The target was Stage V sporulation protein K from Lysinibacillus.

Target sequence: MTHNYEEKELFYPHGIVMYRGGVKKNVSSYDIYDGMGTIFDQEGELLFEVEFVNHMKQGNGIMYLKGQIIYQGEFIQNKKQGNGILYKDGTTVLFSMKATCFV

Starting minibinder sequence: DEEELEAFYASQLAPLKALLKKGKKAGVSGKETVLKFLASPDVQRAIRAKARKRSGGDEIDTIAEFADLFSELRFRGFDVVAKLE

The predicted pose of the binder on its target:
Amino acid sequence: MTHNYEEKELFYPHGIVMYRGGVKKNVSSYDIYDGMGTIFDQEGELLFEVEFVNHMKQGNGIMYLKGQIIYQGEFIQNKKQGNGILYKDGTTVLFSMKATCFV
Amino acid sequence: DEEELEAFYASQLAPLKALLKKGKKAGVSGKETVLKFLASPDVQRAIRAKARKRSGGDEIDTIAEFADLFSELRFRGFDVVAKLE
Repeated sequence: MTHNYEEKELFYPHGIVMYRGGVKKNVSSYDIYDGMGTIFDQEGELLFEVEFVNHMKQGNGIMYLKGQIIYQGEFIQNKKQGNGILYKDGTTVLFSMKATCFV
Repeated sequence: DEEELEAFYASQLAPLKALLKKGKKAGVSGKETVLKFLASPDVQRAIRAKARKRSGGDEIDTIAEFADLFSELRFRGFDVVAKLE
């Protein structure tokens, strides 16, 4: 059971890589995202580099569009949340996000 | 919102259980059935439409939403297979 963690590529139906990174087997023996991972769009362009916990974006990451950074910071349960920076054009800071201190 | 998103996943996956039973009788693996289901034009169009609604119509944000929705549906589809065995 402990050796089901590995790095894999998973694909869109048309054959382009959707995800490259850490996976683990869930209780049903199917791969779920876990650890550092990279997500690509349907055209093969980079979308996310982010930490995953149990298939959810959880931790630090970077979201890209058209080769430019649009967000860098924390994700909580797949959402841009916590500390982070939103960018307008990949280099121009749009505004900074602060952590939401809730339990 | 989360309730609408859960309803979307449930509605798209509703036919999957019947497809899995039909495929099992025909000797088709559950994994193959899920992948063919996700590749179908109807499902692909539904994911794109939901992604566009969630992004407010912005083409670039729609791409990111599509990737997230597809990934979650794939995960949940395989979970349905596991529960049916």

All structures and outcomes described here were computational predictions, and none was tested by experiment.

## Round 1: Phe66Tyr and Phe75Tyr

With Phe66Tyr and Phe75Tyr, the predicted bond with the target was weaker than in the starting design, which remained the baseline. In the binder's fourth helix, Phe66 had packed against target Gln42, and Phe75 against target Ile32 and His55. A hydroxyl may have been unwelcome beside the nonpolar Ile32, but the variant had no reliable pose in which to check this.

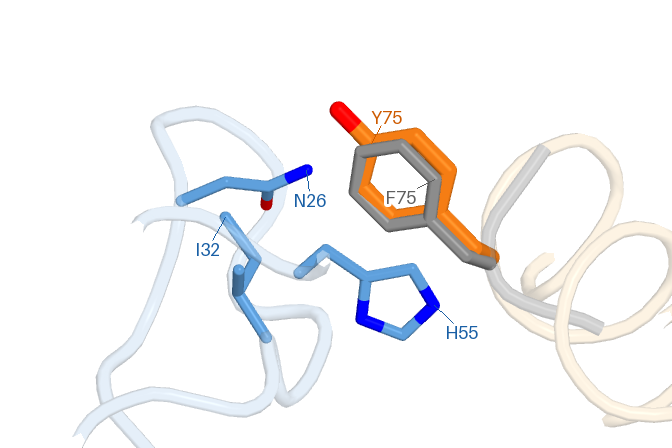
Phe75Tyr near target Asn26, Ile32 and His55, with the old side chain gray, the new one orange and target residues blue. Dashes in these pictures mark polar contacts in a single prediction; the text follows the consensus of the predictions, so the two can differ.

## Round 2: Phe66Tyr, Phe70Tyr and Glu72Pro

The Phe66Tyr, Phe70Tyr and Glu72Pro variant was predicted to bind less avidly than the baseline. Binder Phe70 had rested on target Tyr12, Pro13 and Met18, while Glu72 only grazed target His55. No dependable complex emerged. Proline lacks the amide hydrogen needed for helical hydrogen bonding, so it may have distorted the main binding helix.

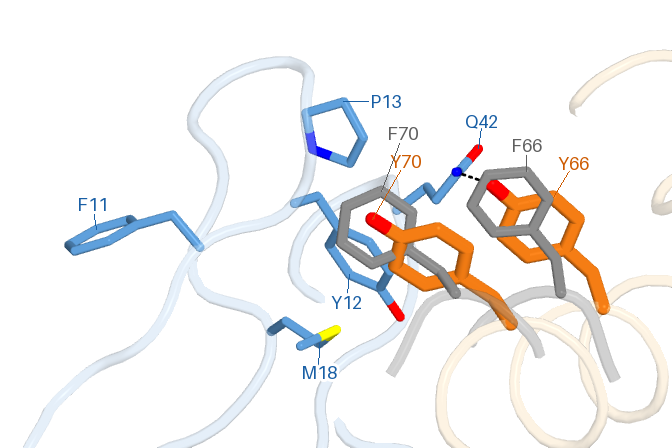
Phe70Tyr and Phe66Tyr with target Tyr12, Pro13, Met18 and Gln42.

## Round 3: Lys36Arg, Ile60Leu and Glu72Met

Incorporating Lys36Arg, Ile60Leu and Glu72Met reduced the predicted affinity. Binder Lys36, in the second helix, had made no lasting contact, Ile60 had packed on target Leu65, and Glu72 had been peripheral. The variant could not be placed with confidence, and these modest contacts did not explain why.

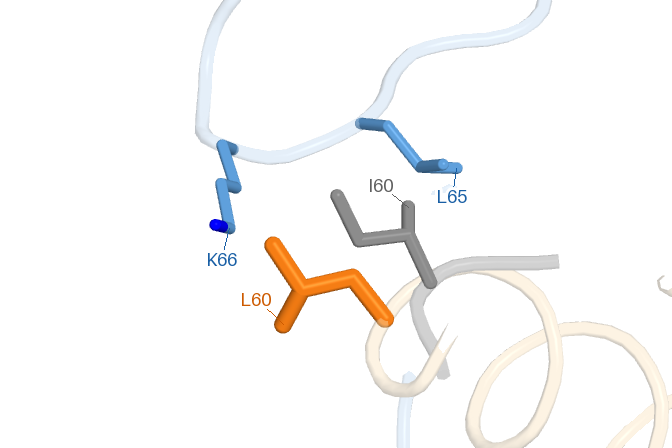
Ile60Leu, overlaid on the earlier pose, beside target Leu65 and Lys66.

## Round 4: Glu2Asp and Ile60Leu

With Glu2Asp and Ile60Leu, the binder's modelled hold on the target was stronger, and this variant became the baseline. Binder position 2, in the first helix, made no persistent contact in either form. Leu60 kept the packing on target Leu65 and also reached target Lys66, perhaps because leucine branches farther from the backbone.

The gain came although binder Ser71 lost hydrogen bonds to target Tyr33 and His55, keeping a backbone bond to the latter. Since Ile60Leu had also appeared in round 3, its benefit, if any, depended on the accompanying substitutions.

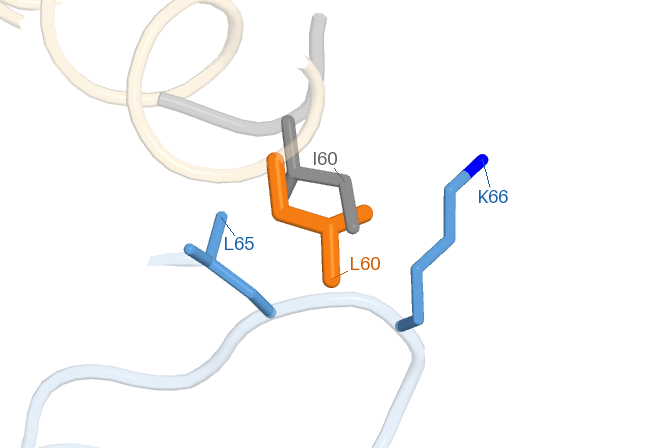
Ile60Leu beside target Leu65 and Lys66.

## Round 5: Ala67Ile and Phe70His

In the Ala67Ile and Phe70His variant, the computed bond was weaker than in the baseline, and the binding mode was uncertain. Binder Ala67 had lightly touched target Tyr12, Ile39 and Leu47. Isoleucine may have been too bulky there, or histidine too polar for the hydrophobic patch that Phe70 had covered.

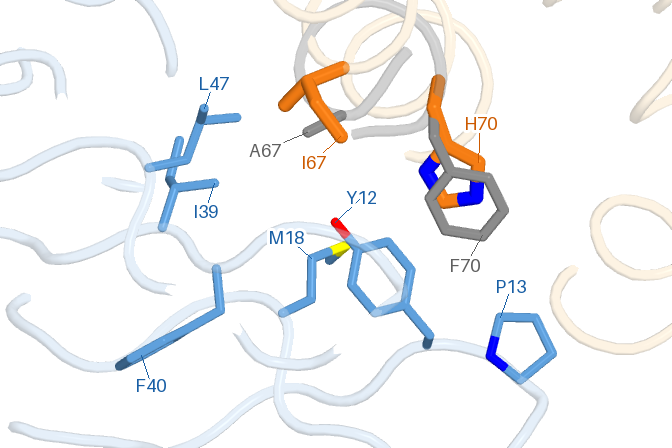
Ala67Ile and Phe70His with target Tyr12, Pro13, Met18, Ile39 and Leu47.

## Round 6: Leu60Arg, Asp61Glu and Arg74Glu

The Leu60Arg, Asp61Glu and Arg74Glu variant was expected to bind less avidly than the baseline. Binder Arg60 still packed on target Leu65 but no longer on Lys66. Glu61 formed a salt bridge with target Lys80, where the shorter aspartate had merely brushed Leu65.

However, binder Glu74 only skimmed target Phe11 and Met18, whereas arginine had packed on Met18, and binder Asp79 lost its hydrogen bond to target Ser28. These losses apparently outweighed the new salt bridge.

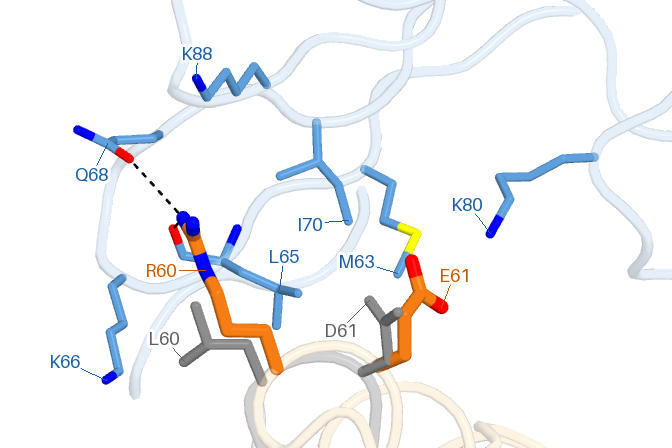
Leu60Arg and Asp61Glu with target Met63, Leu65, Lys66 and Lys80.

## Round 7: Asp68Glu, Phe70Leu and Glu72Gly

Introducing Asp68Glu, Phe70Leu and Glu72Gly sharply reduced the predicted affinity and left no credible pose. Binder Asp68 had formed a salt bridge with target Lys57, and glutamate kept the charge but altered its reach. Leucine may also have fitted the Phe70 site poorly, and glycine tends to destabilize helices.

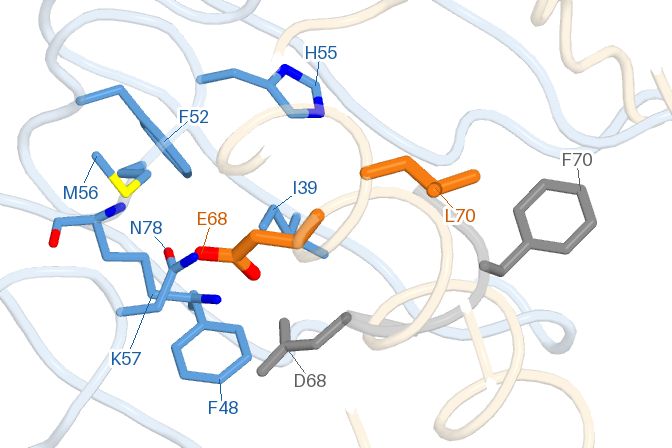
Asp68Glu and Phe70Leu, overlaid on the earlier pose, with target Ile39, Phe48, His55 and Lys57.

## Round 8: Asp1Glu, Leu60Phe and Ser71Thr

With Asp1Glu, Leu60Phe and Ser71Thr, the modelled hold was much weaker. Binder Asp1 had no regular partner, making the other substitutions likelier causes. Phenylalanine may have crowded target Leu65 and Lys66, and threonine added a methyl group where Ser71 had lain against target Tyr33 and His55. The pose was too uncertain to distinguish these possibilities.

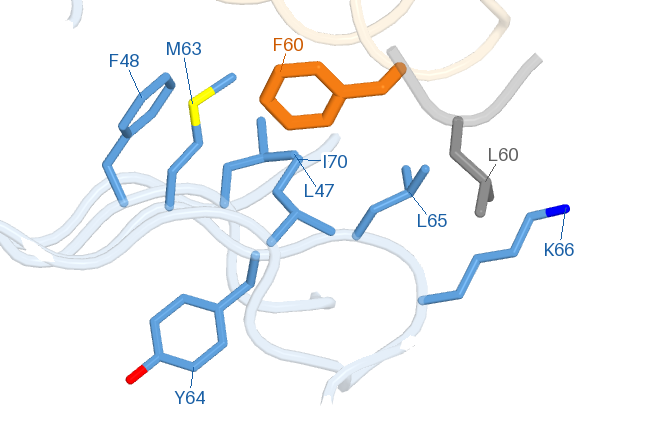
Leu60Phe with target Met63, Leu65, Lys66 and Ile70.

## Round 9: Ala64Val, Asp68Ile and Arg74Leu

In the Ala64Val, Asp68Ile and Arg74Leu variant, the predicted bond was far weaker than in the baseline, with no settled pose. Binder Ala64 had packed on target Phe48, possibly leaving little room for valine. Isoleucine could not replace the salt bridge to target Lys57, and leucine removed the charge and length of the arginine beside target Met18.

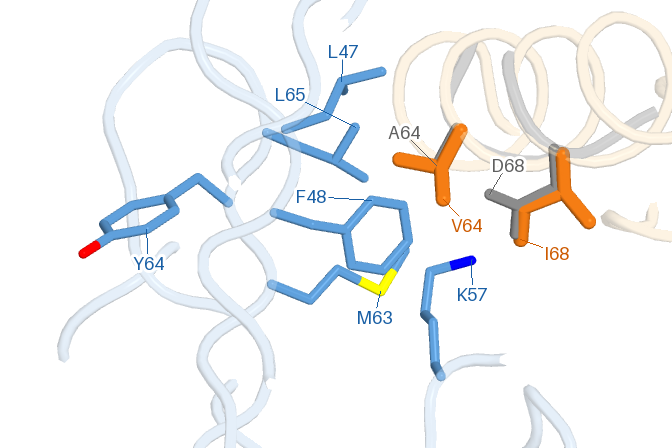
Ala64Val and Asp68Ile, overlaid on the earlier pose, with target Phe48, Lys57 and Met63.

## Round 10: Glu72Met and Ala82Trp

The Glu72Met and Ala82Trp variant was predicted to bind much less avidly than the baseline. Binder Glu72 had hardly engaged target His55, whereas Ala82, near the end of the fourth helix, had nestled against target Ser28 and Tyr30. Tryptophan was plausibly too large for that site, although no trustworthy complex was available to show a clash.

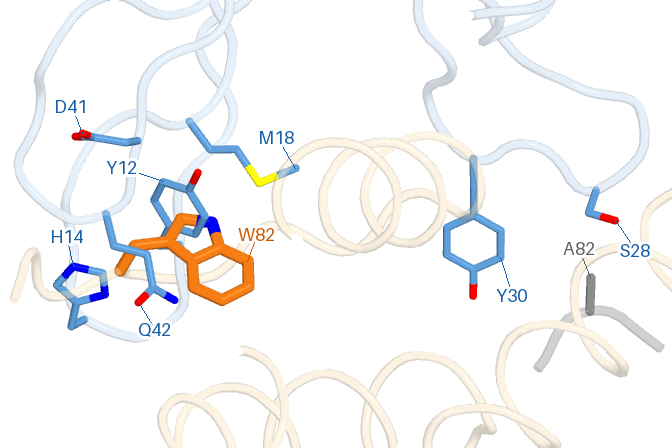
Ala82Trp, overlaid on the earlier pose, with target residues including Ser28 and Tyr30.

## Round 11: Leu35Tyr and Glu72Leu

Incorporating Leu35Tyr and Glu72Leu greatly reduced the computed affinity, and the binder found no consistent placement. Binder Leu35, in the second helix, had only grazed target Pro13, as Glu72 had target His55. Such light contacts did not account for so large a loss.

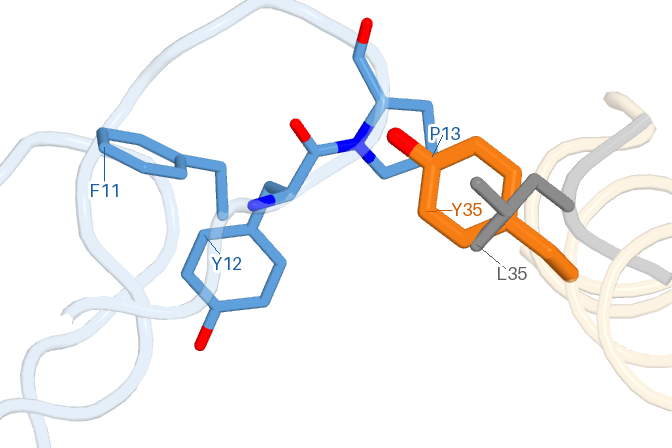
Leu35Tyr near target Phe11, Tyr12 and Pro13.

## Round 12: Arg74Phe, Phe75Trp and Phe78Met

With Arg74Phe, Phe75Trp and Phe78Met, the predicted hold was weaker. Binder Trp75 retained target Ile32 and His55 and spread onto Leu10, Asp31 and Tyr33, while Met78 packed on target Tyr30 as phenylalanine had. Binder Leu35 and Ala64 also gained packing on target Pro13 and Met63, respectively.

Phe74, however, lost the arginine's contact with target Met18. That loss, or strain from accommodating tryptophan, may have explained why broader contact did not help.

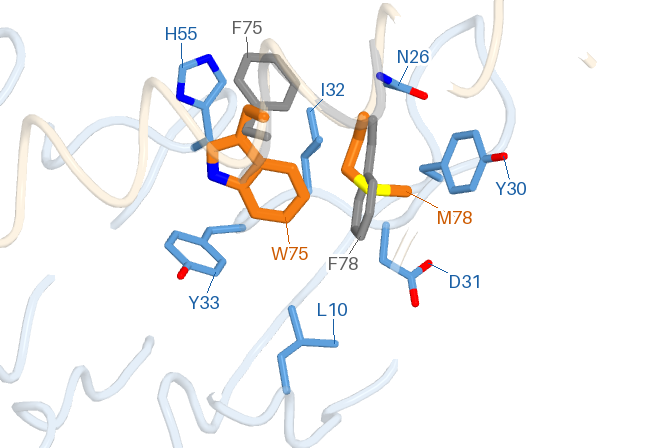
Phe75Trp and Phe78Met with target Leu10, Tyr30, Asp31, Ile32, Tyr33 and His55.

## Round 13: Leu60Thr, Ala64Phe and Phe70Ile

In the Leu60Thr, Ala64Phe and Phe70Ile variant, the modelled bond was far weaker than in the baseline, and the pose was unresolved. Threonine offered less nonpolar surface to target Leu65, phenylalanine added bulk against target Phe48, and isoleucine placed a branched side chain at the patch around target Pro13. Any of these could have spoiled the fit.

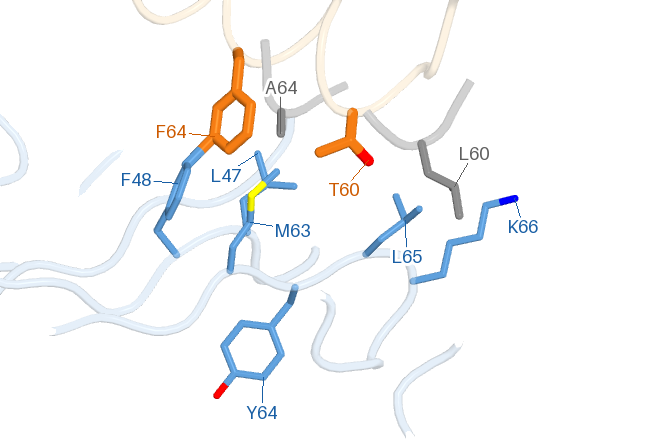
Ala64Phe and Leu60Thr with target Phe48, Met63, Leu65 and Lys66.

## Round 14: Glu72Arg and Phe78Ile

The Glu72Arg and Phe78Ile variant was expected to bind far less avidly than the baseline. Arginine reversed the binder's charge near target His55, and isoleucine replaced the ring that had packed on target Tyr30. Branching close to the backbone may have suited this helical site poorly, but without a reliable pose the cause remained open.

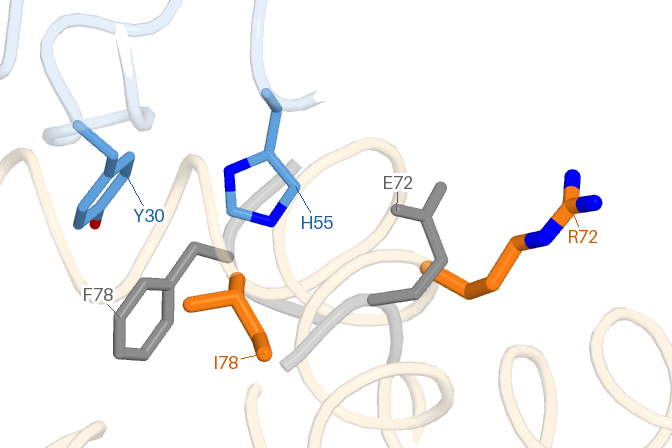
Glu72Arg and Phe78Ile, overlaid on the earlier pose, with target Tyr30 and His55.

## Round 15: Gln44Leu and Phe75Gly

Introducing Gln44Leu and Phe75Gly greatly reduced the predicted affinity and gave no convincing complex. Binder Gln44, in the third helix, had scarcely met target Gln42. Glycine was the likelier cause, since it removed the side chain packed against target Ile32 and His55 and probably loosened the helix.

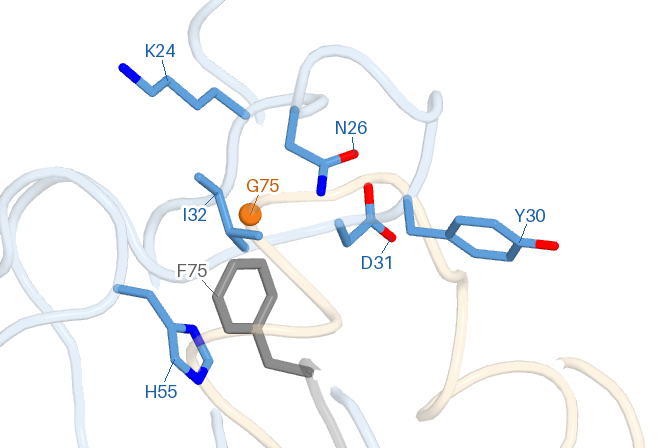
Phe75Gly, overlaid on the earlier pose, with target Tyr30, Ile32 and His55.

## Round 16: Phe66Tyr, Phe70Met and Phe75Leu

With Phe66Tyr, Phe70Met and Phe75Leu, the computed hold was stronger, and all three substitutions entered the baseline. Binder Tyr66 kept the packing on target Gln42 and added a hydrogen bond to it, and binder Arg48 gained one to the same residue. Met70 covered target Tyr12 and Pro13 but not Met18, while Leu75 preserved the contacts with target Ile32 and His55. Binder Ala39 lost its packing on target Pro13.

Slimmer nonpolar side chains may have let the helix seat better. Tyr66 had also been present in rounds 1 and 2, so it did not ensure a gain alone.

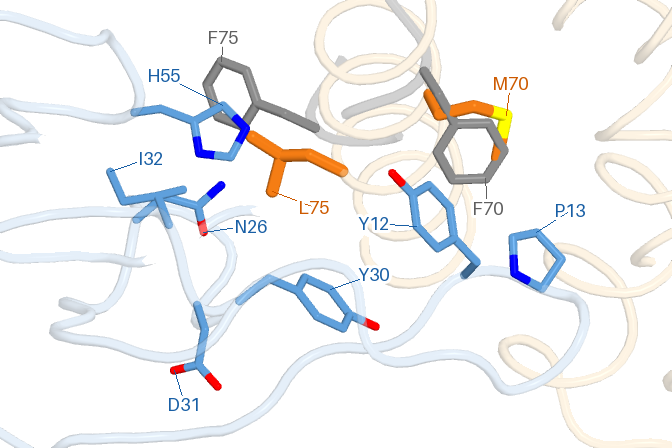
Phe75Leu and Phe70Met with target Tyr12, Pro13, Ile32 and His55.

## Round 17: Ala64Met, Asp68Ser and Asp79Phe

In the Ala64Met, Asp68Ser and Asp79Phe variant, the predicted bond was much weaker than in the baseline, and no firm pose was obtained. Serine removed the charge paired with target Lys57, and phenylalanine could not reproduce the hydrogen bond from binder Asp79 to target Ser28. Methionine, like valine and phenylalanine before it, may have overfilled the space beside target Phe48.

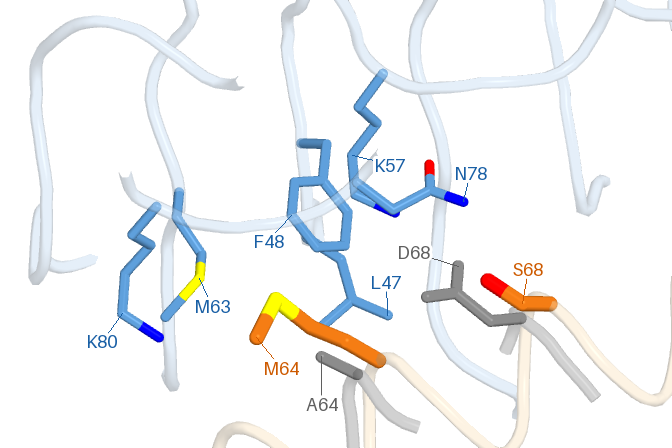
Ala64Met and Asp68Ser with target Phe48, Lys57 and Met63.

## Round 18: Glu72Met and Phe78Leu

The Glu72Met and Phe78Leu variant was predicted to bind more avidly than the baseline and replaced it. Binder Met72 still only brushed target His55, and Leu78 packed on target Tyr30 as before, so the contacts did not explain the gain. Both residues favor helices, which may have helped. The presence of Met72 here suggested that it had not been solely responsible for the losses in rounds 3 and 10.

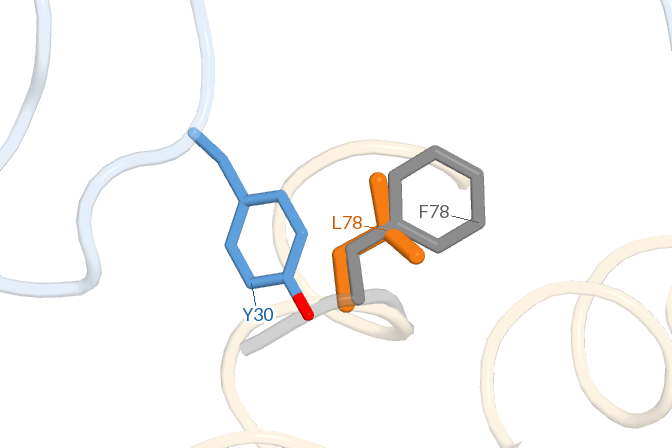
Phe78Leu beside target Tyr30.

## Round 19: Gln44Leu, Asp61Glu and Asp79Glu

Incorporating Gln44Leu, Asp61Glu and Asp79Glu boosted the predicted affinity, and all three were retained. Binder position 44 made no sustained contact before or after. Glu61 formed the salt bridge with target Lys80 seen in round 6, whereas aspartate had only approached Met63 and Lys80. Binder Glu79 gave up hydrogen bonds to target Asn26 and Ser28 for a light touch on Tyr30.

Elsewhere, binder Met70 and Met72 gained packing on target Met18 and His55, respectively, and Arg48 lost its bond to target Gln42. The salt bridge and added packing plausibly outweighed the lost hydrogen bonds.

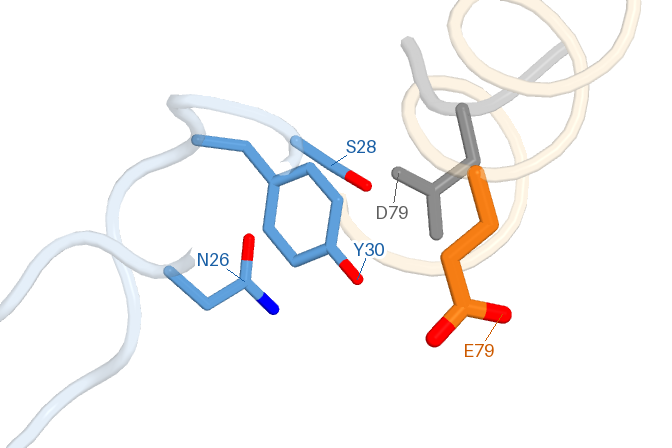
Asp79Glu near target Asn26, Ser28 and Tyr30.

## The resulting design and the target's preferences

The round 19 variant was the best overall, combining the substitutions of rounds 4, 16, 18 and 19. It had a confidently modelled interface and was predicted to bind far better than the starting design.

Final sequence: DDEELEAFYASQLAPLKALLKKGKKAGVSGKETVLKFLASPDVLRAIRAKARKRSGGDELETIAEYADLMSMLRLRGLEVVAKLE

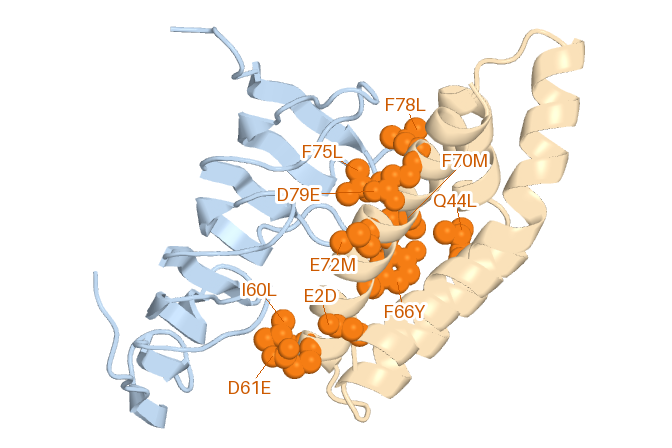
The final complex, with the target pale blue, the binder pale orange and side chains that differ from the start as orange spheres.

The predictions favored an interface carried by the binder's fourth helix, although substitutions were always grouped and individual preferences remained inferences. Medium-sized nonpolar side chains suited the target's hydrophobic patches: binder Leu60 on target Met63, Leu65 and Ile70; Ile63 on Leu47; Met70 on Tyr12, Pro13 and Met18; Met72 on His55; Leu75 on Tyr30, Ile32 and His55; and Leu78 on Tyr30. Binder Tyr66 supplied a ring against target Tyr12 and Gln42.

The preferred designs also paired opposite charges, with binder Glu61, Asp68 and Arg74 bridging to target Lys80, Lys57 and Asp31, respectively. Every variant that replaced Asp68 or Arg74 fared worse. Binder Lys31 and Arg54 remained close to target Lys8 and Lys79, leaving possible repulsions untested.

Small residues were favored at binder positions 64, 67, 71 and 82, with Ser71 hydrogen bonding to target His55. The predictions argued against added bulk at these sites, against glycine or proline within the binding helix, and against polar or larger rings at positions 70 and 75.